Designing a minibinder for a Hymenolepididae fatty-acid binding protein

An arginine stands at the end of a helix on this target, beside a stretch of exposed hydrophobic side chains. The target is a cytosolic fatty-acid binding domain-containing protein from Hymenolepididae, and the binder is a three-helix miniprotein of 65 residues. All structures here are modelled, and every effect on binding is a computed judgement of the interface, not a measurement.

Target sequence: MEPFIGCWKYQTHENFDKFLNCVGVPYLISKIAVRMPASLSFARTENPDEYRTELSTITKTTGGIFKVGEGFQESTMRGGFMDSKIWLEDGVMKQEQNTDKGLIRTTRKIEGDTMFVTYNVGNIDSSQTYVKTS

Starting binder: DSSEEEEEEEAEIILEALADFVRKIQAGDPSGALFVDQLREFFGGPDDEEVIDLIREMRRIIRSQ

Modelled complex:
Amino acid sequence: MEPFIGCWKYQTHENFDKFLNCVGVPYLISKIAVRMPASLSFARTENPDEYRTELSTITKTTGGIFKVGEGFQESTMRGGFMDSKIWLEDGVMKQEQNTDKGLIRTTRKIEGDTMFVTYNVGNIDSSQTYVKTS
Amino acid sequence: DSSEEEEEEEAEIILEALADFVRKIQAGDPSGALFVDQLREFFGGPDDEEVIDLIREMRRIIRSQ
């Protein structure tokens, strides 16, 4: 988890508007969303092997508290919660999120001060980059 | 390749759509209500008095890029 700890600012995307639309975000909202700023963070809590993740936009913060490899409840932008799990494979962070639109598979990989993120749902693939801010 | 031109054209389409929704909301046009509901669902819930401020902030952000 150590390389991921900190705050990361959304930088670029590929096809993320289509990914958002596929998971139920309306067309115009998805086009707006990919042009808005966002920040992602991972932090340790006071408890051993426990982490906090947060995704912040201009109006809302979502996320949850998790232990690596254990299922947890992650809040969503729409309100409510989804089943989520985060684990590591060879230094790559992997996440699975169960939604009413299908299983979302995410990977996060660190290269220097850049985080490369991939997303999959069904036959739709997308990506983002984030840059470390702190 | 015209990918940069396509992004600029898309940004202008989005900016005009946002301006049209401001006009609809100010005029009391019921067709603006769907967009307000979508904003509340996906960006958090501005009240009706603040929705125009949110749309103007979104336009400002997009124009600055």

Each round mutates the running best, which at first is the starting binder.

What happens with Glu41→Arg and Gln65→Trp, when the glutamate forms a salt bridge with target Arg78 and the glutamine hydrogen-bonds to the backbone of target Arg35? Binding is predicted to weaken greatly. Trp65 keeps the hydrogen bond, but Arg41 puts a positive charge beside Arg78, so repulsion may contribute.

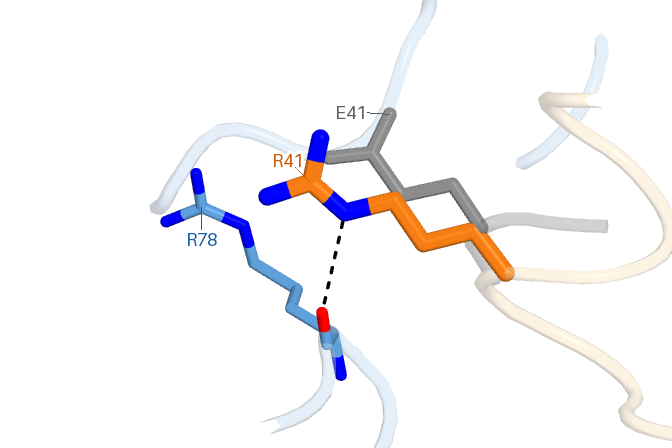
Glu41→Arg beside target Arg78, with the old side chain gray, the new one orange and the target blue. The close-ups each come from a single predicted structure, whose polar contacts are dashed; a bond that most other predictions lack is treated as absent in the text.

How about Glu5→Ala, at a position with no lasting target contact, and Phe35→Leu, where the ring rests on target Leu28, Ile29 and Ile32? The pair is predicted to impair binding. Neither new residue holds a contact, suggesting that leucine covers this hydrophobic patch less well than the ring.

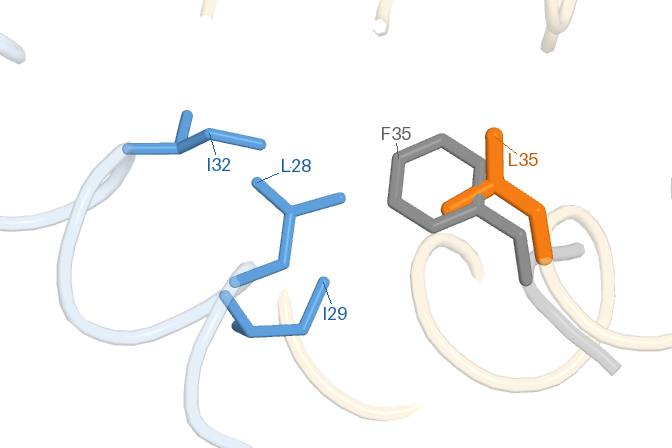
Phe35→Leu with target Leu28, Ile29 and Ile32.

Binder Glu7 makes a backbone hydrogen bond to target Arg35, which binder Ala11 only grazes. What do Glu7→Phe and Ala11→Gly do? They are predicted to improve binding, and both are kept. Phe7 retains the bond and also lies against Arg35, as binder Gln65 now does. An aromatic ring suits arginine's flat, charged end, though the glycine's share is unknown.

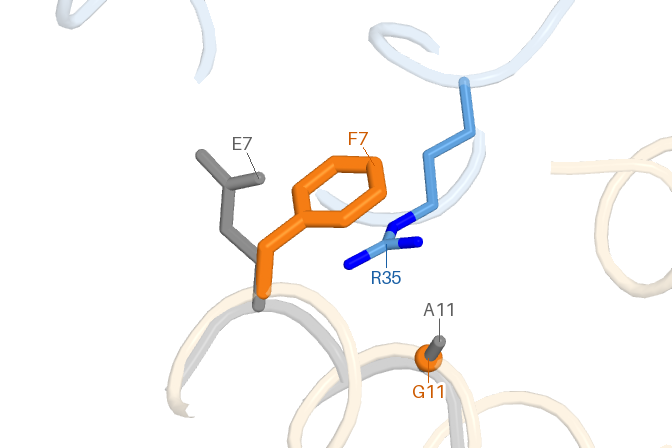
Glu7→Phe and Ala11→Gly around target Arg35.

What comes of Phe21→Leu, where the ring touches target Leu28? It is predicted to weaken binding. The smaller leucine loses that contact, and binder Leu54 parts from target Thr59. Either loss could matter.

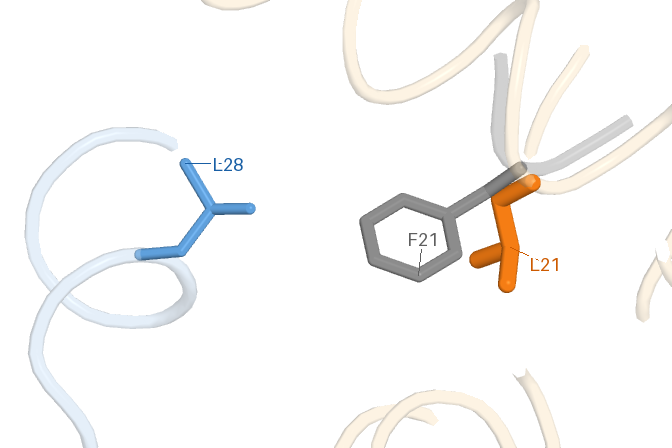
Phe21→Leu beside target Leu28.

Binder Ile62 sits against target Arg35 and Met36, while binder Gln65 touches Arg35 and bonds to its backbone. How do Ile62→Leu and Gln65→Thr fare? They are predicted to impair binding severely. Leu62 keeps both neighbours, but Thr65 has none, and binder Phe21 leaves target Leu28. Threonine may be too short for the hydrogen bond.

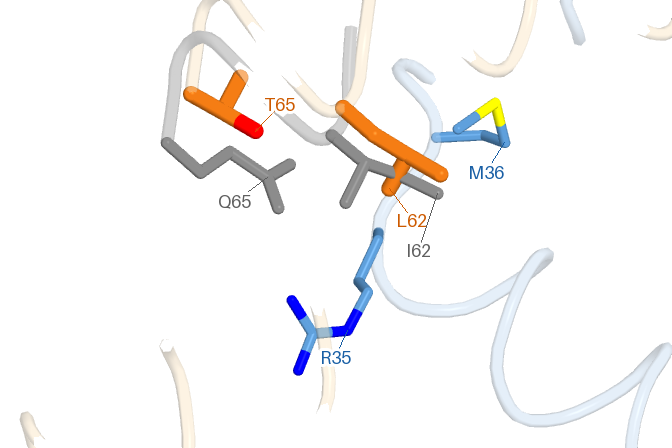
Ile62→Leu and Gln65→Thr with target Arg35 and Met36.

What about Met58→Ile, where the methionine nestles among target Ile32, Met36 and Ile58? Binding is predicted to weaken sharply, and the binder can no longer be placed reliably. Perhaps a stiff, branched side chain fits this version of the binder less well than flexible methionine.

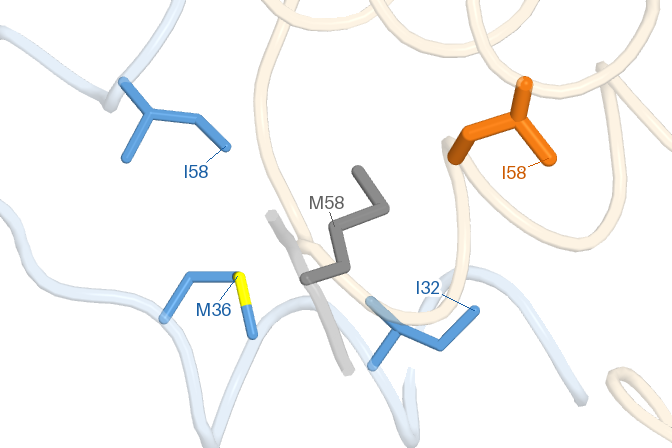
Met58→Ile, overlaid on the earlier pose, with target Ile32, Met36 and Ile58.

With binder Phe7 on target Arg35 and binder Phe21 on target Leu28, what follows from Phe7→Ile and Phe21→Trp? Together they are predicted to weaken binding greatly. Ile7 keeps only the backbone hydrogen bond, and Trp21 merely brushes target Leu28 and Ile32. Binder Phe35 and Gln65 also lose some packing, which suggests a generally looser fit.

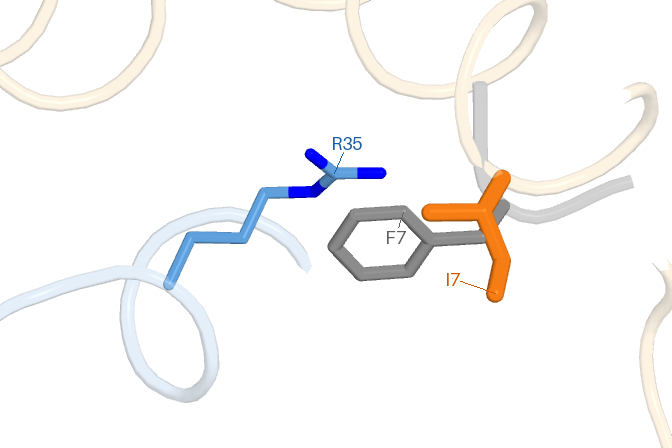
Phe7→Ile beside target Arg35.

Binder Phe42 covers target Gly24, Val25, Pro26, Ile29 and Arg78. Its neighbour Phe43 covers target Ile29, Ile32, Ala33 and Met36 and makes a backbone hydrogen bond to Thr59. What do Phe42→Leu and Phe43→Leu bring? They are predicted to impair binding drastically, leaving no trustworthy model of the complex. Leucines probably cannot fill so broad a surface.

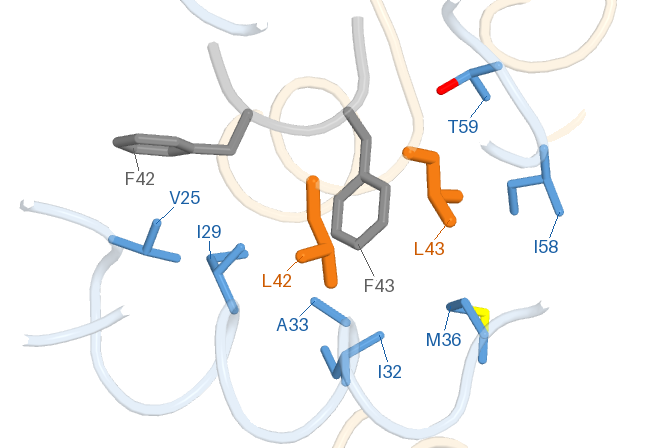
Phe42→Leu and Phe43→Leu, overlaid on the earlier pose, with target Val25, Ile29, Ile32, Ala33, Met36, Ile58 and Thr59.

What if Phe21→Leu, at the contact with target Leu28, comes with Gly45→Val, at a loop position with no regular target partner? The pair is predicted to strengthen binding and enters the running best. Leu21 again loses its contact, Val45 grazes target Thr59, and binder Ile14 gains target Ile32. Since Phe21→Leu alone is unfavourable in the same design, valine makes the difference, possibly by restraining the loop.

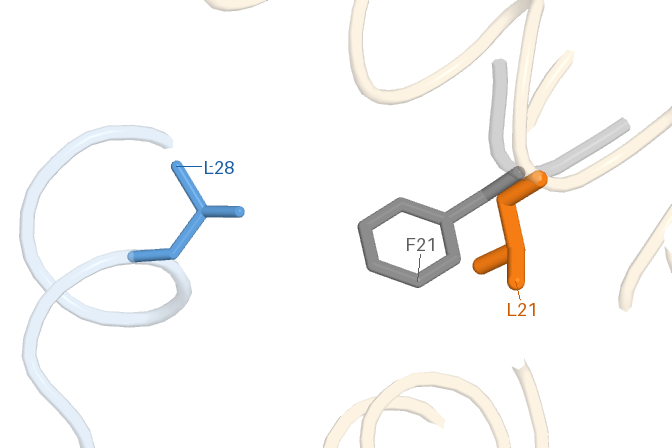
Phe21→Leu next to target Leu28.

How does Glu41→Gln affect a design in which the glutamate pairs with target Arg78? It is predicted to leave binding about the same, and is not kept. The salt bridge gives way to a backbone hydrogen bond with target Lys60, so the bridge appears replaceable.

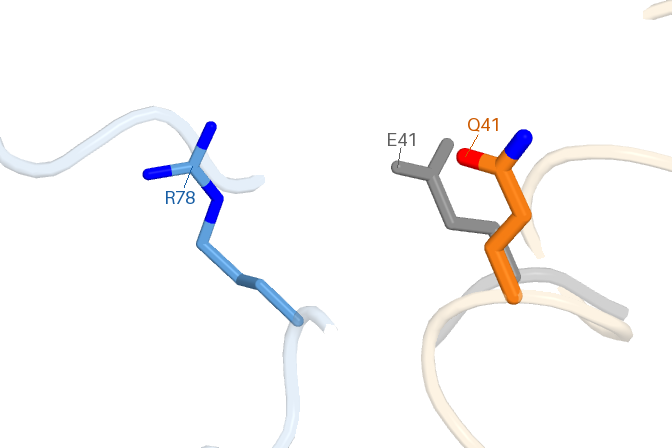
Glu41→Gln beside target Arg78.

Binder Gln38 meets target Pro26 and Ile29, and binder Leu39 also meets Ile29. What is the effect of Gln38→Leu with Leu39→Trp? Binding is predicted to weaken greatly. Trp39 reaches target Ile29 and Ile32, but binder Phe35 loses both, and Leu38 only skims Ile29. The bulky tryptophan may crowd out a ring that already fits.

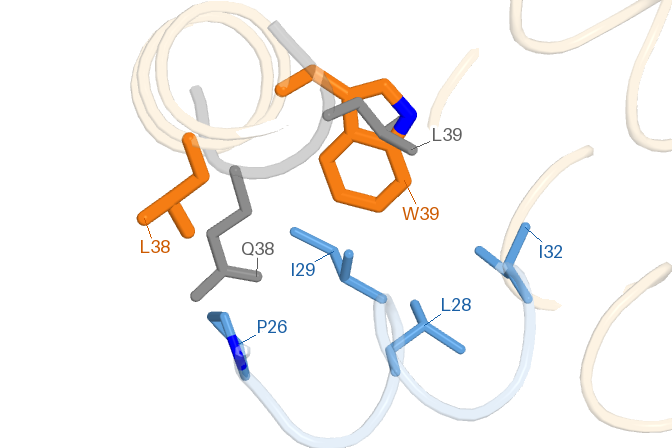
Gln38→Leu and Leu39→Trp with target Pro26, Leu28, Ile29 and Ile32.

What of Ile61→Ala, where the isoleucine lies on target Met36 and Pro37, and Gln65→Asn, at the hydrogen bond to target Arg35? These mutations are predicted to impair binding. Asn65 preserves the bond, while Ala61 keeps Met36 but loses Pro37, making reduced hydrophobic cover a plausible cause.

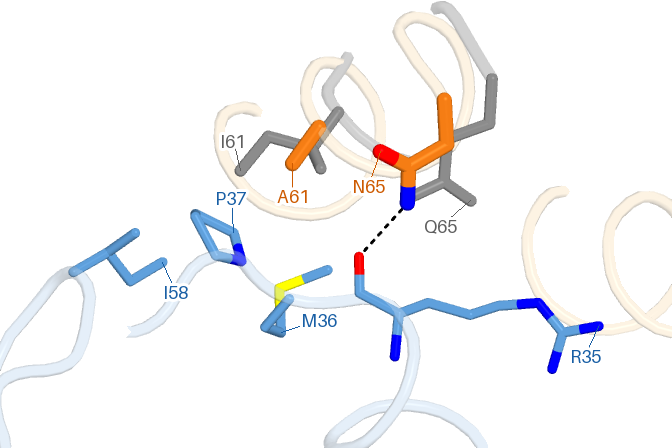
Ile61→Ala and Gln65→Asn with target Arg35, Met36, Pro37 and Ile58.

Binder Ala17 lightly touches target Leu28, as binder Gly44 does target Lys60. Where do Ala17→Thr and Gly44→Asn lead? They are predicted to weaken binding. Both light contacts persist and explain little, although binder Ile14 slips off target Ile32.

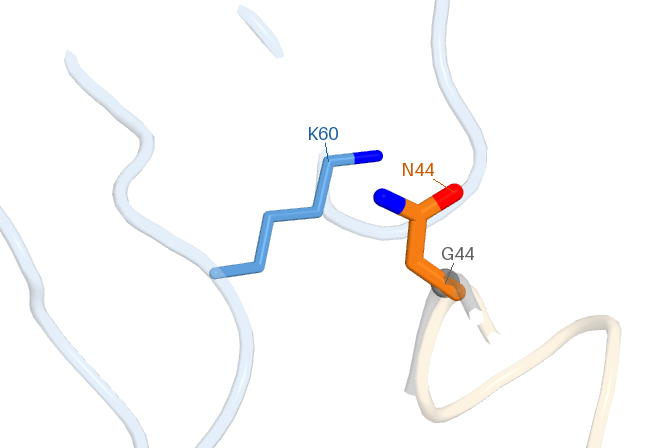
Gly44→Asn beside target Lys60.

What happens when Phe35→Leu, over target Leu28, Ile29 and Ile32, is paired with Gln38→Leu, over target Pro26 and Ile29? The combination is predicted to impair binding. Leu38 keeps the glutamine's partners, but Leu35 reaches only Leu28, again suggesting that the ring's breadth matters.

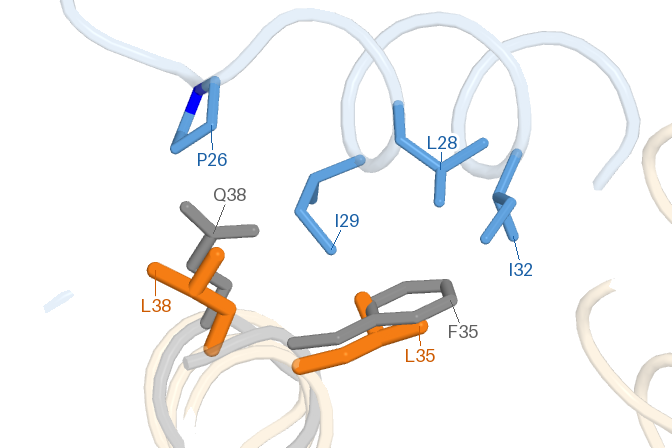
Phe35→Leu and Gln38→Leu with target Pro26, Leu28, Ile29 and Ile32.

How does Met58→Ile fare in the present running best, where methionine still touches target Ile32, Met36 and Ile58? Here it is predicted to improve binding, and it is carried forward. The new isoleucine keeps Ile32 and Met36, while target Ile58 loses binder Leu54 and gains binder Phe43. Only binder Leu21 and Val45 distinguish this from the earlier attempt, so they may let the helices settle around the branched side chain.

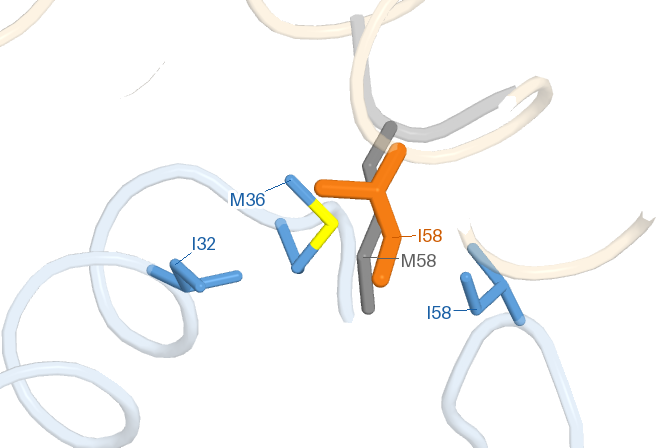
Met58→Ile among target Ile32, Met36 and Ile58.

What about Ile13→Ala, which has no stable target contact, with Glu41→Asp, where the glutamate now only grazes target Arg78? Predicted binding is essentially unchanged, and the running best stands. Asp41 forms a salt bridge with Arg78, another hint that this pairing adds little.

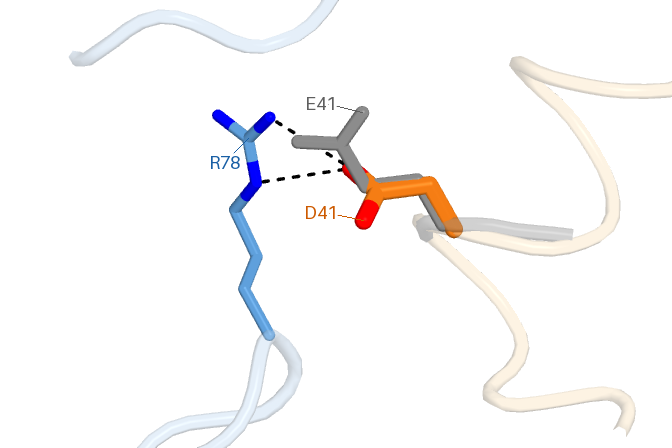
Glu41→Asp beside target Arg78.

Binder Phe42 now rests on target Val25, Ile29 and Ala33, and binder Glu57 skims target Ile58. What results from Phe42→Gly and Glu57→Lys? The pair is predicted to weaken binding. Lys57 settles against target Ile58, but Gly42 hardly reaches Ile29. The new contact probably cannot repay the loss of a whole ring.

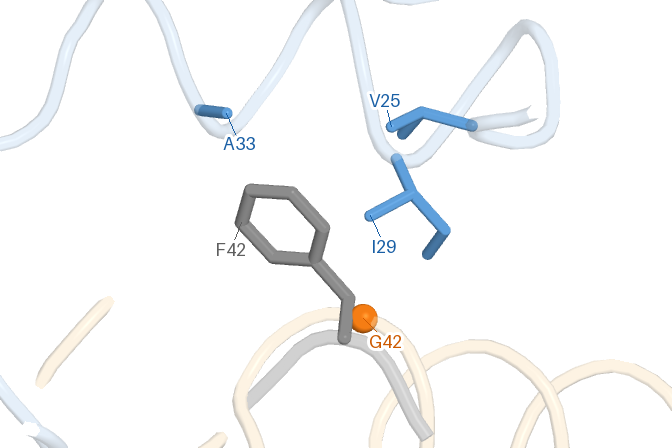
Phe42→Gly with target Val25, Ile29 and Ala33.

Binder Leu18 brushes target Ile32, while binder Phe43 contacts target Ile32, Met36, Ile58 and Thr59. How do Leu18→Pro and Phe43→Leu turn out? They are predicted to impair binding severely, and the binder's placement becomes uncertain. Proline may disrupt the first helix, and leucine may leave a gap, but the effects cannot be separated.

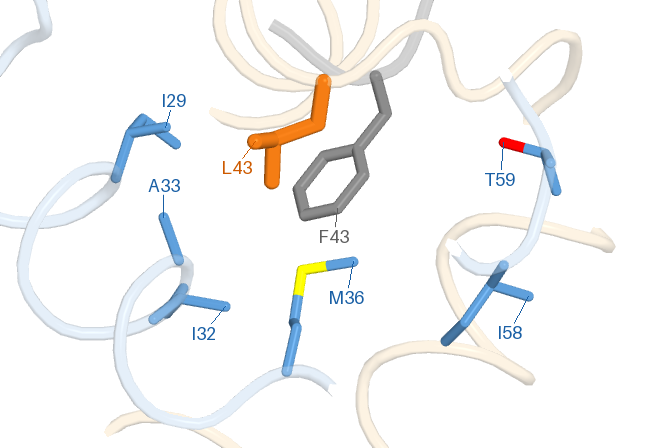
Phe43→Leu, overlaid on the earlier pose, with target Ile29, Ile32, Ala33, Met36, Ile58 and Thr59.

What if Leu18→Trp, at the edge of target Ile32, accompanies Phe35→Val, over target Leu28, Ile29 and Ile32? Binding is predicted to weaken sharply, with no dependable arrangement to inspect. Tryptophan could crowd the binder's helices, and valine could be too small for the patch.

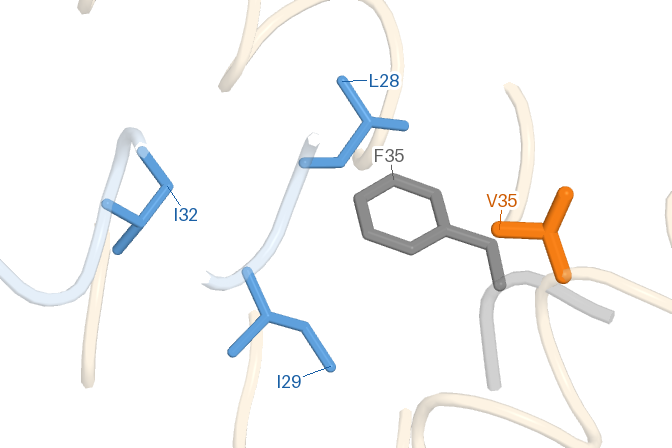
Phe35→Val, overlaid on the earlier pose, with target Leu28, Ile29 and Ile32.

The best design overall carries Glu7→Phe, Ala11→Gly, Phe21→Leu, Gly45→Val and Met58→Ile, which together are predicted to strengthen binding greatly over the start.

Final binder: DSSEEEFEEEGEIILEALADLVRKIQAGDPSGALFVDQLREFFGVPDDEEVIDLIREIRRIIRSQ

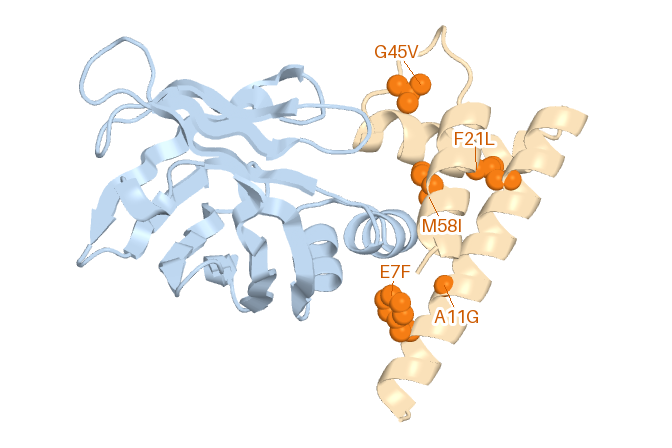
The final complex, with the target pale blue, the binder pale orange and side chains that differ from the start as orange spheres.

What, then, does this target want? The predictions favor broad hydrophobic cover from phenylalanines at binder positions 35, 42 and 43, spread over target Val25, Leu28, Ile29, Ile32, Ala33, Met36 and Ile58. Every variant that shrinks one of these rings is predicted to weaken binding, though each also carries another mutation. Binder Ile14, Gln38, Leu39, Ile61 and Ile62 complete the surface. Around target Arg35, the favored design has an aromatic ring at binder position 7, a glutamate at 10 that also pairs with target Lys31, and a glutamine at 65 that reaches the backbone.

The predictions also favor valine at binder position 45 alongside Leu21, and favor isoleucine at 58 only once those two are present. Position 41 accepts an acid or a neutral amide. The likely things to avoid are a positive charge facing target Arg78, tryptophan crowding binder Phe35, proline within the first helix, and side chains too short to keep the contacts at binder positions 61 and 65.